Swapping residues in an antibody Fv against Aquibacillus FliJ

The starting design is an antibody Fv that sits against helices of FliJ, a flagellar protein from Aquibacillus. All structures and binding changes here come from a model's assessment of each mutant's predicted interface, not from measurement.

Target sequence: MAAIHSYHKILTVREREKNVAQSAYSQSVESFEKIANQLYELLKQKEAMEENYQVQLCGNGTVSTLLSHSDYLLRLKAQIALLEKKVNKARTEMNGKQEELTEAHKEVKKIEKLMEQKRQYDLTIKWKQEANLMDETSVLQFINRKDR

Starting design: VH: QVQLVQSGAEVKKPGSSVKVSCKASGGTYDILHIGWVRQAPGQGLEWVGSVIITRGEINYARKFQGRVTITADKSSNIAYMELTSLRFEDTAVYYCARLSLSLQTRGLPGFYFYIRVWGQGTTVTVSS VL: QSALTQPPSASGSPGQSVTISCTGTYNDIGRYDAVSWYQQHAGKVPKLMIFEVSRRASGVPDRFSGSKSGNTASLTVSGLQAEDEADYYCSSYDHKLKTFVFGGGTKLTVL

Predicted structure:
């Protein structure tokens, strides 16, 4: 009884720690998604420009137009490279928060397992006590019948 | 932590149309990309199309072009899929799905999508 | 139009390992690490298990692993358990066609 009460207090603390880790992870996911969306937009622009460049090569593109497209593509690739670094940094932070959440979840599970083990032990002791009382009652009933 | 809730089951006659809704909740969205996947009884998963609600960008699977219309209400974060000229073989569970962006930043840079969150599904039965 | 090819069924005994293949093309599997795997128990909605070829979704046991070689992706379930009995679908995003592609599904039976 006292040990179960102590486990409940510990479980409450571990669940609060898990909730804090969950919130931090959720915030890191949102931050990652914002940076990821910026890179996604640049990658889409690059695809569109590459398609247009091929059309210009096969069609009525002038040398001036082709040079402008090529220059823009070079600048876009440089922007993509910079943003890739930011995405990788955000991904690393998100993965770190996910590890912290996983560890917090494991700590909750450890306490839940200890509580279940204690509950099963207490039930076993209770059943032994009930079995002893039944045995003692049966002996008294047998003795009383023999005496008549 | 995105949740998707779809409209209820529908029974329709051949030649009619059905419009299924999908409400996204439980977060803030810079890009909200909702896809539609159907599954006929005993069959596999089949892509229908998608909308990026926050941008109005729509894509349809070739099989469904001409019969499907995907729309969205940005203010309420609801996507709709309407399928017209219904046939018996359109009987299926229709799922909405939140598409999550994945970025490849090593090797060949690129983007692609995967489904992290599924709606509960909407059963559409076409019978006479 | 392009579909990913999966075996229609697979089976194993508890504790064994089972590998489910998913074969496509360069544009849907080979070019990018875009393969995902979904588990669907009978009558339930699909659930993401693996994304980016080999990354496990949150809450997925580490006995589920993914890989690819060339245009073939693989899902391996080690230490097979009864609750793993389900349909498994691979998918990828075909960047050229800008569309999702699914495999036909594999019914995994636990003997």
């Amino acid at each position: 009884m006292a040990a179960i009460h102590s486990y409940h207090k510990i479980l409450t603390v571990r669940e609060r720690e898990k909730n804090v880790a969950q919130s931090a992870y959720s915030q890191s996911v949102e931050s990652f998604e914002k940076i990821a969306n910026q890179l996604y937009e640049l990658l889409k622009q690059k695809e569109a420009m590459e398609e247009n460049y091929q059309v210009q090569l096969c069609g009525n593109g002038t040398v001036s137009t082709l040079l402008s497209h090529s220059d823009y593509l070079l600048r876009l690739k440089a922007q993509i490279a910079l943003l890739e670094k930011k995405v990788n940094k955000a991904r690393t932070e998100m993965n770190g928060k996910q590890e912290e959440l996983t560890e917090a979840h494991k700590e909750v599970k450890k306490i839940e397992k200890l509580m279940e083990q204690k509950r099963q032990y207490d039930l076993t002791i209770k059943w032994k006590q009930e079995a002893n009382l039944m045995d003692e009652t049966s002996v008294l009933q047998f003795i009383n019948r023999k005496d008549r | 932590q995105v949740q998707l809730v779809q409209s209820g089951a529908e029974v329709k006659k051949p030649g009619s149309s059905v419009k299924v809704s999908c409400k996204a909740s439980g977060g803030t969205y810079d890009i909200l990309h909702i896809g539609w996947v159907r599954q006929a009884p005993g069959q596999g998963l089949e892509w229908v199309g998608s909308v990026i609600i926050t941008r109005g960008e729509i894509n349809y699977a070739r099989k469904f072009q001409g019969r499907v219309t995907i729309t969205a209400d940005k203010s309420s974060n609801i996507a709709y899929m309407e399928l017209t000229s219904l046939r018996f073989e359109d009987t299926a569970v229709y799922y909405c799905a939140r598409l999550s962006l994945s970025l490849q930043t090593r090797g060949l840079p690129g983007f692609y999508f995967y489904i992290r969150v599924w709606g509960q599904g909407t059963t559409v039965t076409v019978s006479s | 139009q392009s579909a990913l090819t999966q075996p229609p069924s697979a089976s194993g005994s508890p504790g064994q390992s089972v590998t489910i293949s998913c074969t496509g093309t360069y544009n849907d599997i080979g070019r990018y690490d875009a393969v995902s795997w979904y588990q669907q128990h009978a009558g339930k909605v699909p659930k993401l298990m693996i994304f980016e070829v080999s990354r496990r979704a949150s809450g997925v046991p580490d006995r589920f692993s993914g890989s690819k070689s060339g245009n073939t992706a693989s899902l391996t379930v080690s230490g097979l358990q009864a609750e793993d009995e389900a349909d498994y679908y691979c998918s990828s995003y075909d960047h050229k066609l800008k569309t999702f592609v699914f495999g036909g599904g594999t019914k995994l039976t636990v003997l």

Residues are numbered sequentially along each chain, not by an antibody scheme, and binder residues are marked VH or VL. CDR-H3 supplies much of the contact: VH Leu101, Leu103, Phe111 and Phe113 lie along the target from Ala36 to Glu47, while VH Leu103, Thr105 and Pro109 reach the stretch from Glu84 to Arg91. Other loops add hydrogen bonds and salt bridges. Each mutant is built on and compared with the template, meaning the best design so far.

1. What does VH L103I do, at a leucine that rests on target Ala36, Leu39 and Val87 and hydrogen-bonds to Arg91 through its backbone? Predicted binding stays about the same, and the template is kept. Isoleucine trades target Val87 for Tyr40 and retains the other contacts, so the two isomers appear to suit this hydrophobic patch similarly.

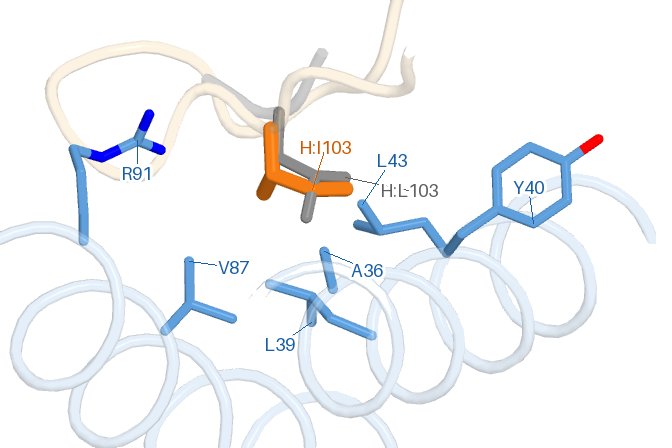
VH L103I, with the old side chain gray, the new one orange, and target residues including Ala36, Leu39 and Tyr40 blue. The close-ups each come from a single predicted structure, whose polar contacts are dashed; the discussion ignores those that don't recur across predictions.

2. How does a mutant with VH E57D, VH P109G and VL S58R fare? VH Glu57 forms a salt bridge with target Lys44, VH Pro109 lies against target Glu84, and VL Ser58 has no stable contact. The set is predicted to diminish binding and is dropped. No reliable pose emerges, so a shorter acid and a floppier loop are only possible causes.

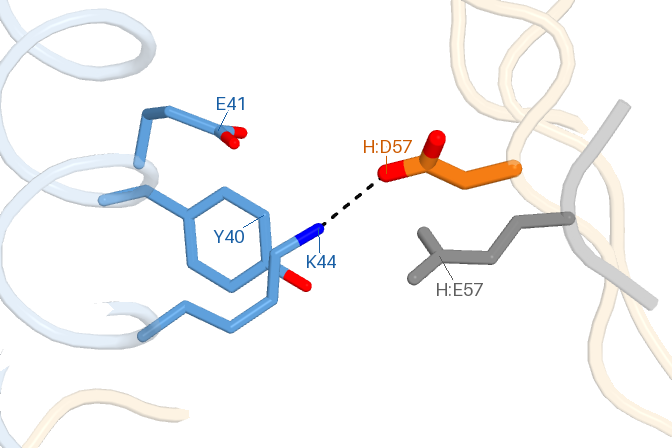
VH E57D beside target Tyr40, Glu41 and Lys44.

3. What follows from VH T28S, L101S and T105A with VL R55I? VH Thr28 grazes target Glu30, and VH Leu101 covers target Ala36 and Tyr40. VH Thr105 touches target Glu84 and Val87 and hydrogen-bonds to Asn88 and Arg91, while VL Arg55 bonds to target Asn95 near Arg91. These swaps are predicted to diminish binding, so the template stands. The mutant cannot be placed with confidence, though smaller CDR-H3 side chains plausibly sacrifice packing.

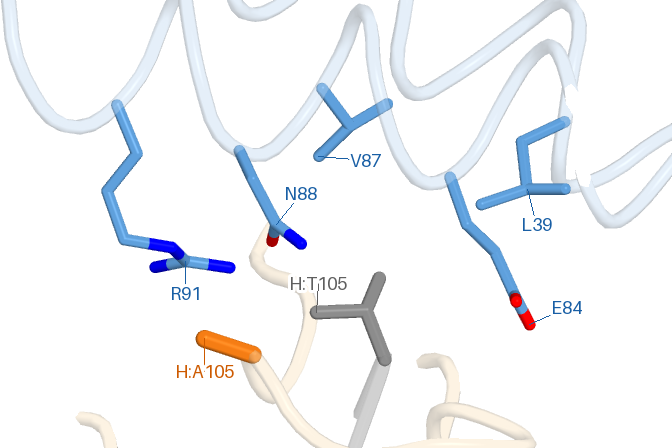
VH T105A near target Glu84, Val87, Asn88 and Arg91.

4. What if VH L103I comes with VH T105I, P109T and F111Y? The first three sites meet the target's Glu84 to Arg91 stretch, and VH Phe111 lies on target Tyr40, Leu43, Lys44 and Glu47. This mutant is predicted to boost binding greatly and becomes the template. VH Tyr111 adds a hydrogen bond to target Glu47, and VH Thr109 bonds to target Glu84 and reaches Leu43. VH Ile105 keeps its packing but loses the threonine's hydrogen bonds. Hydroxyls paired with acids may explain the gain, though no single swap can be credited.

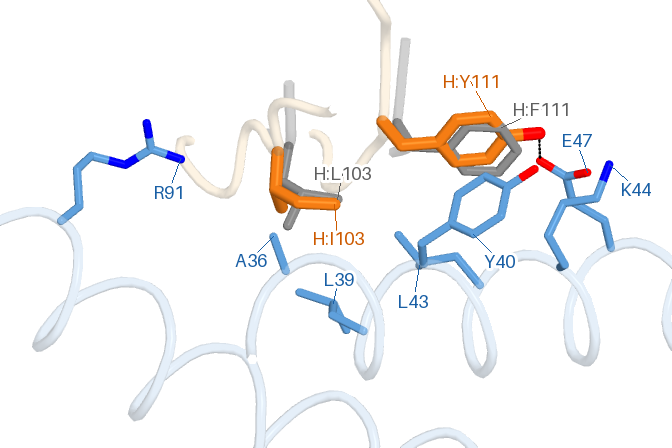
VH L103I and F111Y with target Leu39, Tyr40, Leu43 and Glu47.

5. How do VH T28Y, VH F113M and VL R55T act together? VH Thr28 now has no lasting contact, and VH Phe113 leans on target Tyr40. VL Arg55 touches target Met94 and hydrogen-bonds to Asn95 and Gln98. The combination is predicted to diminish binding and is set aside. VH Tyr28 gains target Glu30, but VH Met113 and VL Thr55 only skim target Tyr40 and Gln98 respectively, losses that probably outweigh the gain.

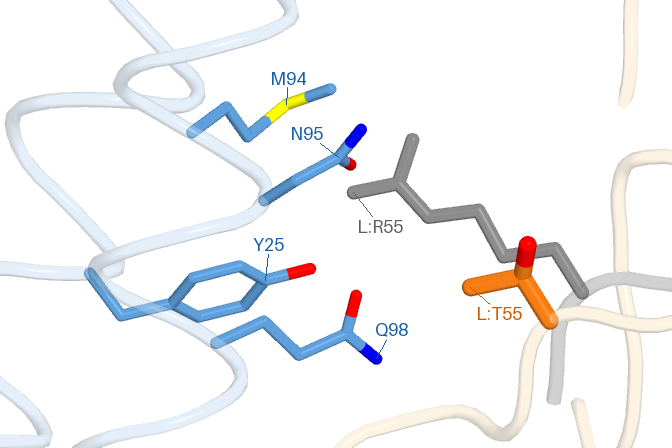
VL R55T facing target Met94, Asn95 and Gln98.

6. What about VL R55F alone, replacing an arginine that makes those hydrogen bonds but sits near the positive charge of target Arg91? The swap is predicted to boost binding and joins the template. The ring settles on target Arg91, Met94 and Asn95, and VL Phe51 gains target Val29 and Met94, although CDR-H3 sheds some packing. Phenylalanine likely removes charge repulsion while staying large enough to cover this surface.

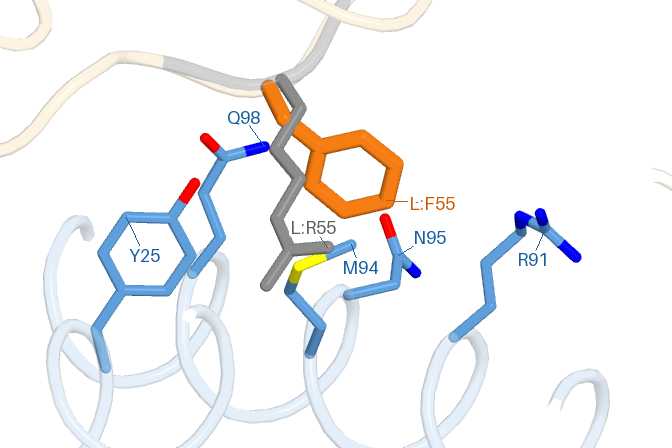
VL R55F near target Arg91, Met94 and Asn95, with the old binder laid onto the new pose.

7. What comes of VL S58Y, at a serine that just brushes target Ser26? It is predicted to diminish binding and is not kept. The tyrosine hardly reaches target His105, and the pose shifts. Some VH packing is gained, but VH Arg116 loses its salt bridge to target Glu33 and VL Phe51 leaves target Val29, so the cost may lie in the rearrangement.

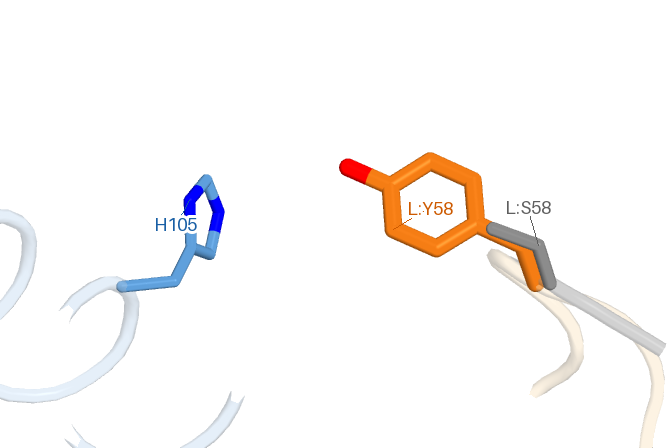
VL S58Y and target His105, with the old binder laid onto the new pose.

8. What happens with VH E57V, where the glutamate hydrogen-bonds to target Tyr40 and pairs with Lys44? Little change in binding is predicted, and the template stays. Valine makes no persistent contact, suggesting that these polar links contribute little overall, as is common when water competes for them.

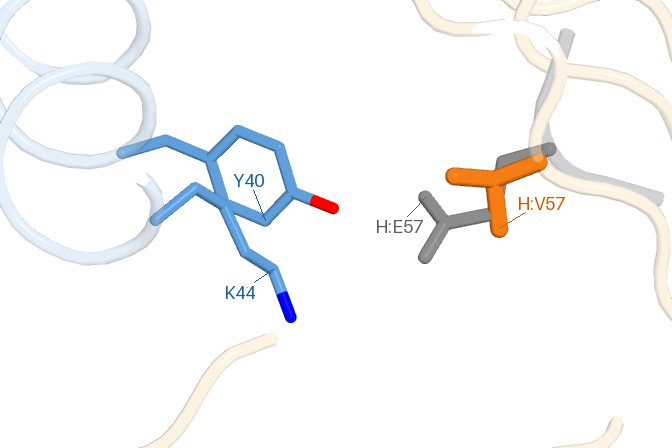
VH E57V beside target Tyr40 and Lys44.

9. How does the Fv respond to VH L101M, I103L and F113D? VH Leu101 and Ile103 share target Ala36 and Tyr40, the latter also covering Leu39, while VH Phe113 now touches target Tyr40 only lightly. The mutant is predicted to diminish binding sharply and is discarded. There is no dependable pose to inspect. Since leucine and isoleucine were interchangeable at VH 103 earlier, suspicion falls on the other swaps, particularly a charge introduced beside hydrophobic packing.

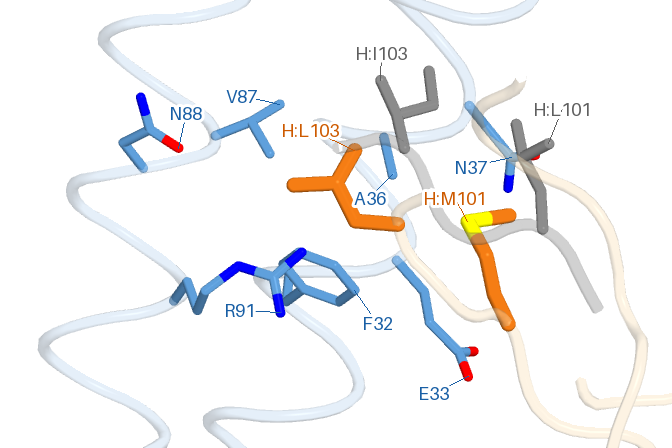
VH I103L and L101M near target Phe32, Ala36, Val87 and Arg91.

10. What is the effect of VH I31Y, VH I103M and VL F55I? VH Ile31 contacts target Asn37 and Tyr40, VH Ile103 fills the patch around target Leu39, and VL Phe55 covers target Arg91, Met94 and Asn95. Together the swaps are predicted to diminish binding, leaving the template in place. VH Met103 extends to target Leu43 and Val87, but VH Tyr31 loses target Tyr40 and VL Ile55 merely grazes target Gln98. Losing the VL ring is a likely contributor.

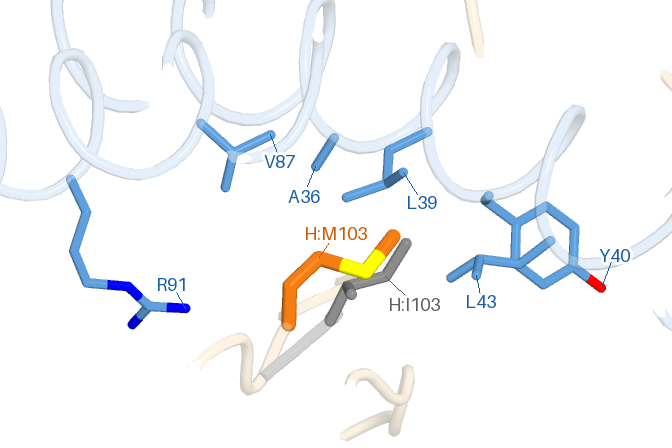
VH I103M among target Leu39, Tyr40, Leu43 and Val87.

11. What does one added methyl group do in VH S100T, where serine lightly touches target Glu33? This swap is predicted to diminish binding and is left out. Threonine makes the same faint contact, while VH Glu57 loses its bond to target Tyr40 and VH Tyr111 gains target Leu43. These contacts do not clearly explain the result.

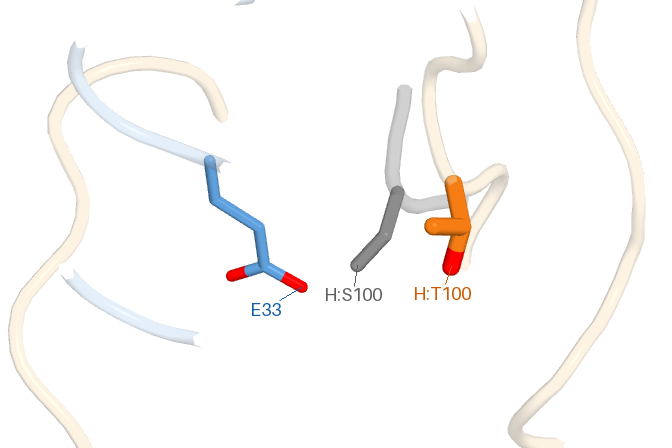
VH S100T next to target Glu33.

12. What if VH I105T restores the starting residue where isoleucine lies on target Glu84 and Val87? Binding is predicted to hold roughly steady, and the template keeps isoleucine. Threonine preserves both contacts and hydrogen-bonds to target Asn88. Either branched side chain seems adequate, so the gain in mutant 4 probably owes more to other swaps.

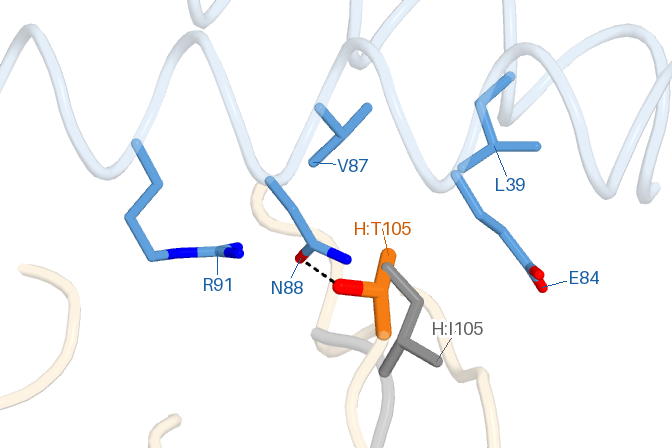
VH I105T with target Glu84, Val87 and Asn88.

13. Where do VH L108G, G110Y and R116K lead? VH Leu108 and Gly110 have no regular target contact, while VH Arg116 forms salt bridges with target Glu30 and Glu33. The trio is predicted to boost binding and is carried forward as the template. VH Lys116 keeps only the bridge to target Glu33, and the other two still lack steady partners. The contacts do not account for the gain; an effect on loop shape is one possibility.

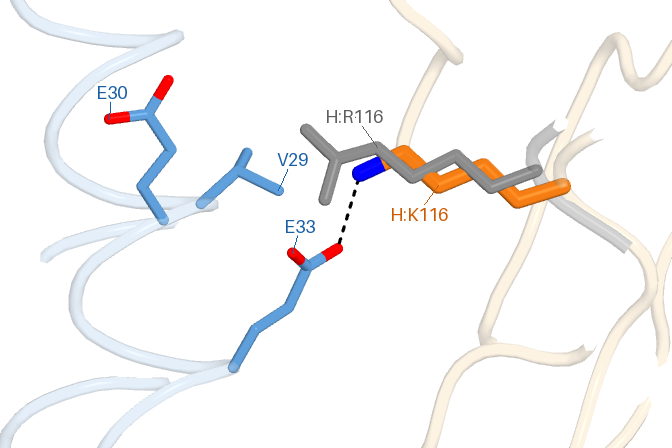
VH R116K near target Val29, Glu30 and Glu33.

14. What results from VH R55W, VH S102W and VL F55S? VH Arg55 pairs with target Glu41 and lies along Lys44, VH Ser102 meets target Phe32, and VL Phe55 rests on target Met94 and Asn95. This set is predicted to diminish binding severely and is rejected. The pose is too uncertain to read, but a lost salt bridge, crowding by tryptophan and removal of the VL ring could each contribute.

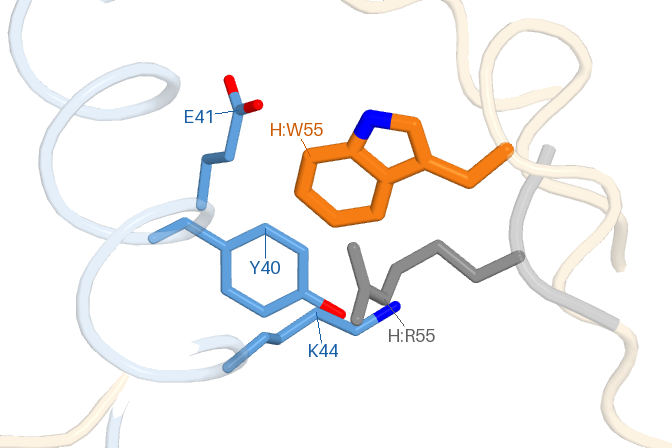
VH R55W beside target Tyr40, Glu41 and Lys44.

15. How do VH E57T, L101I and I105L compare with the template? The old residues contact target Tyr40 and Lys44, Ala36 and Tyr40, and Glu84 and Val87, respectively. Predicted binding is essentially unchanged, and none is adopted. VH Thr57 disengages, VH Ile101 lies on target Asn37 and Tyr40, and VH Leu105 keeps only target Glu84. Similar-sized hydrophobic residues seem tolerated, and the VH Glu57 salt bridge again looks dispensable.

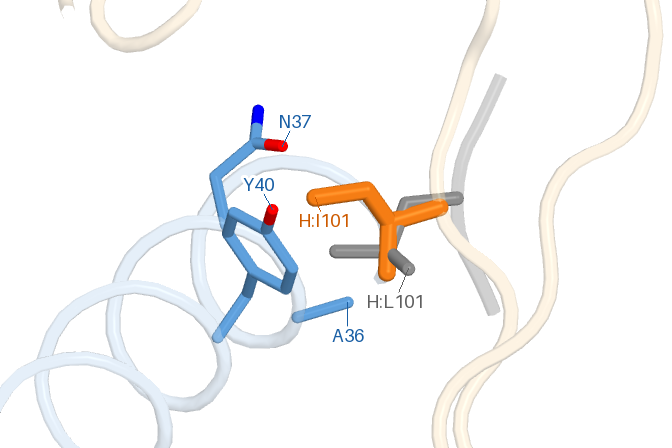
VH L101I against target Ala36, Asn37 and Tyr40.

16. What do VH I52Y, E57F and I103W do alongside VL R56Q? All three old VH residues touch target Tyr40, while VL Arg56 makes backbone hydrogen bonds to target Tyr25 and Gln98 and a further bond to Thr102. The mutant is predicted to diminish binding greatly, so the template remains. The new rings make broad contact around target Tyr40, but VL Gln56 retains only target Tyr25, and VL Asp62 loses its bond to target His105. Added VH bulk apparently cannot offset the lost VL contacts, and may itself disturb the fit.

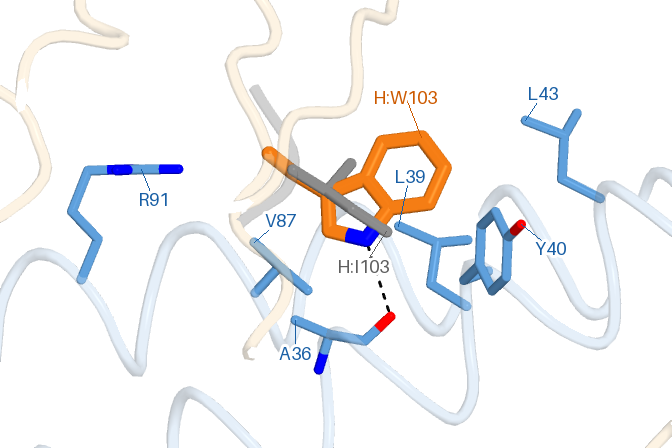
VH I103W among target Ala36, Leu39, Tyr40, Leu43 and Val87.

The best design overall is mutant 13, carrying VH L103I, T105I, L108G, P109T, G110Y, F111Y and R116K with VL R55F. These swaps are predicted to boost binding greatly over the start, with moderate confidence in the modelled interface.

Final design: VH: QVQLVQSGAEVKKPGSSVKVSCKASGGTYDILHIGWVRQAPGQGLEWVGSVIITRGEINYARKFQGRVTITADKSSNIAYMELTSLRFEDTAVYYCARLSLSIQIRGGTYYYFYIKVWGQGTTVTVSS VL: QSALTQPPSASGSPGQSVTISCTGTYNDIGRYDAVSWYQQHAGKVPKLMIFEVSFRASGVPDRFSGSKSGNTASLTVSGLQAEDEADYYCSSYDHKLKTFVFGGGTKLTVL

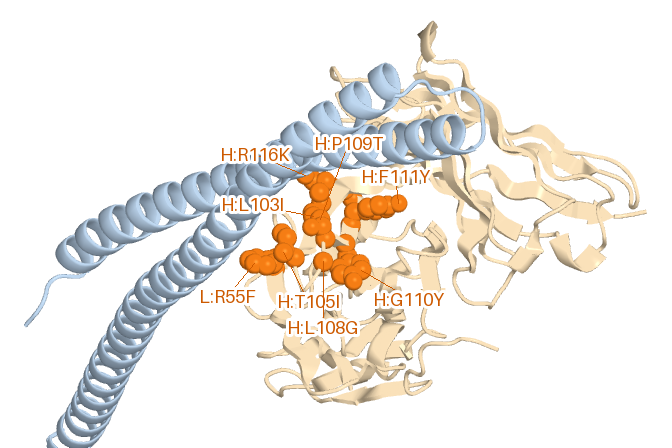
The whole final complex, with the target pale blue, the binder pale orange and side chains that differ from the start as orange spheres.

Against this target, the predictions favor a hydrophobic CDR-H3 core over target Ala36, Leu39 and Tyr40: leucine or isoleucine at VH 101 and 103, with phenylalanine retained at VH 113. They also favor VH Thr109, which bonds to target Glu84, and VH Tyr111, although these arrived in one group and the tyrosine's bond to target Glu47 does not persist. VH Gly108, Tyr110 and Lys116 are likewise supported only as a set, with the lysine pairing with target Glu33.

The clearest single preference is for phenylalanine at VL 55, over target Met94 and Asn95. Beside it, VL Arg56 looks worth keeping for its bonds to target Gln98 and Thr102. VH 57 and 105 allow some latitude.

The predictions argue against threonine at VH 100 and tyrosine at VL 58. Less directly, since the swaps came in groups, they disfavor small side chains at VL 55, polar or charged ones at VH 101 and 113, and several new bulky rings in VH at once.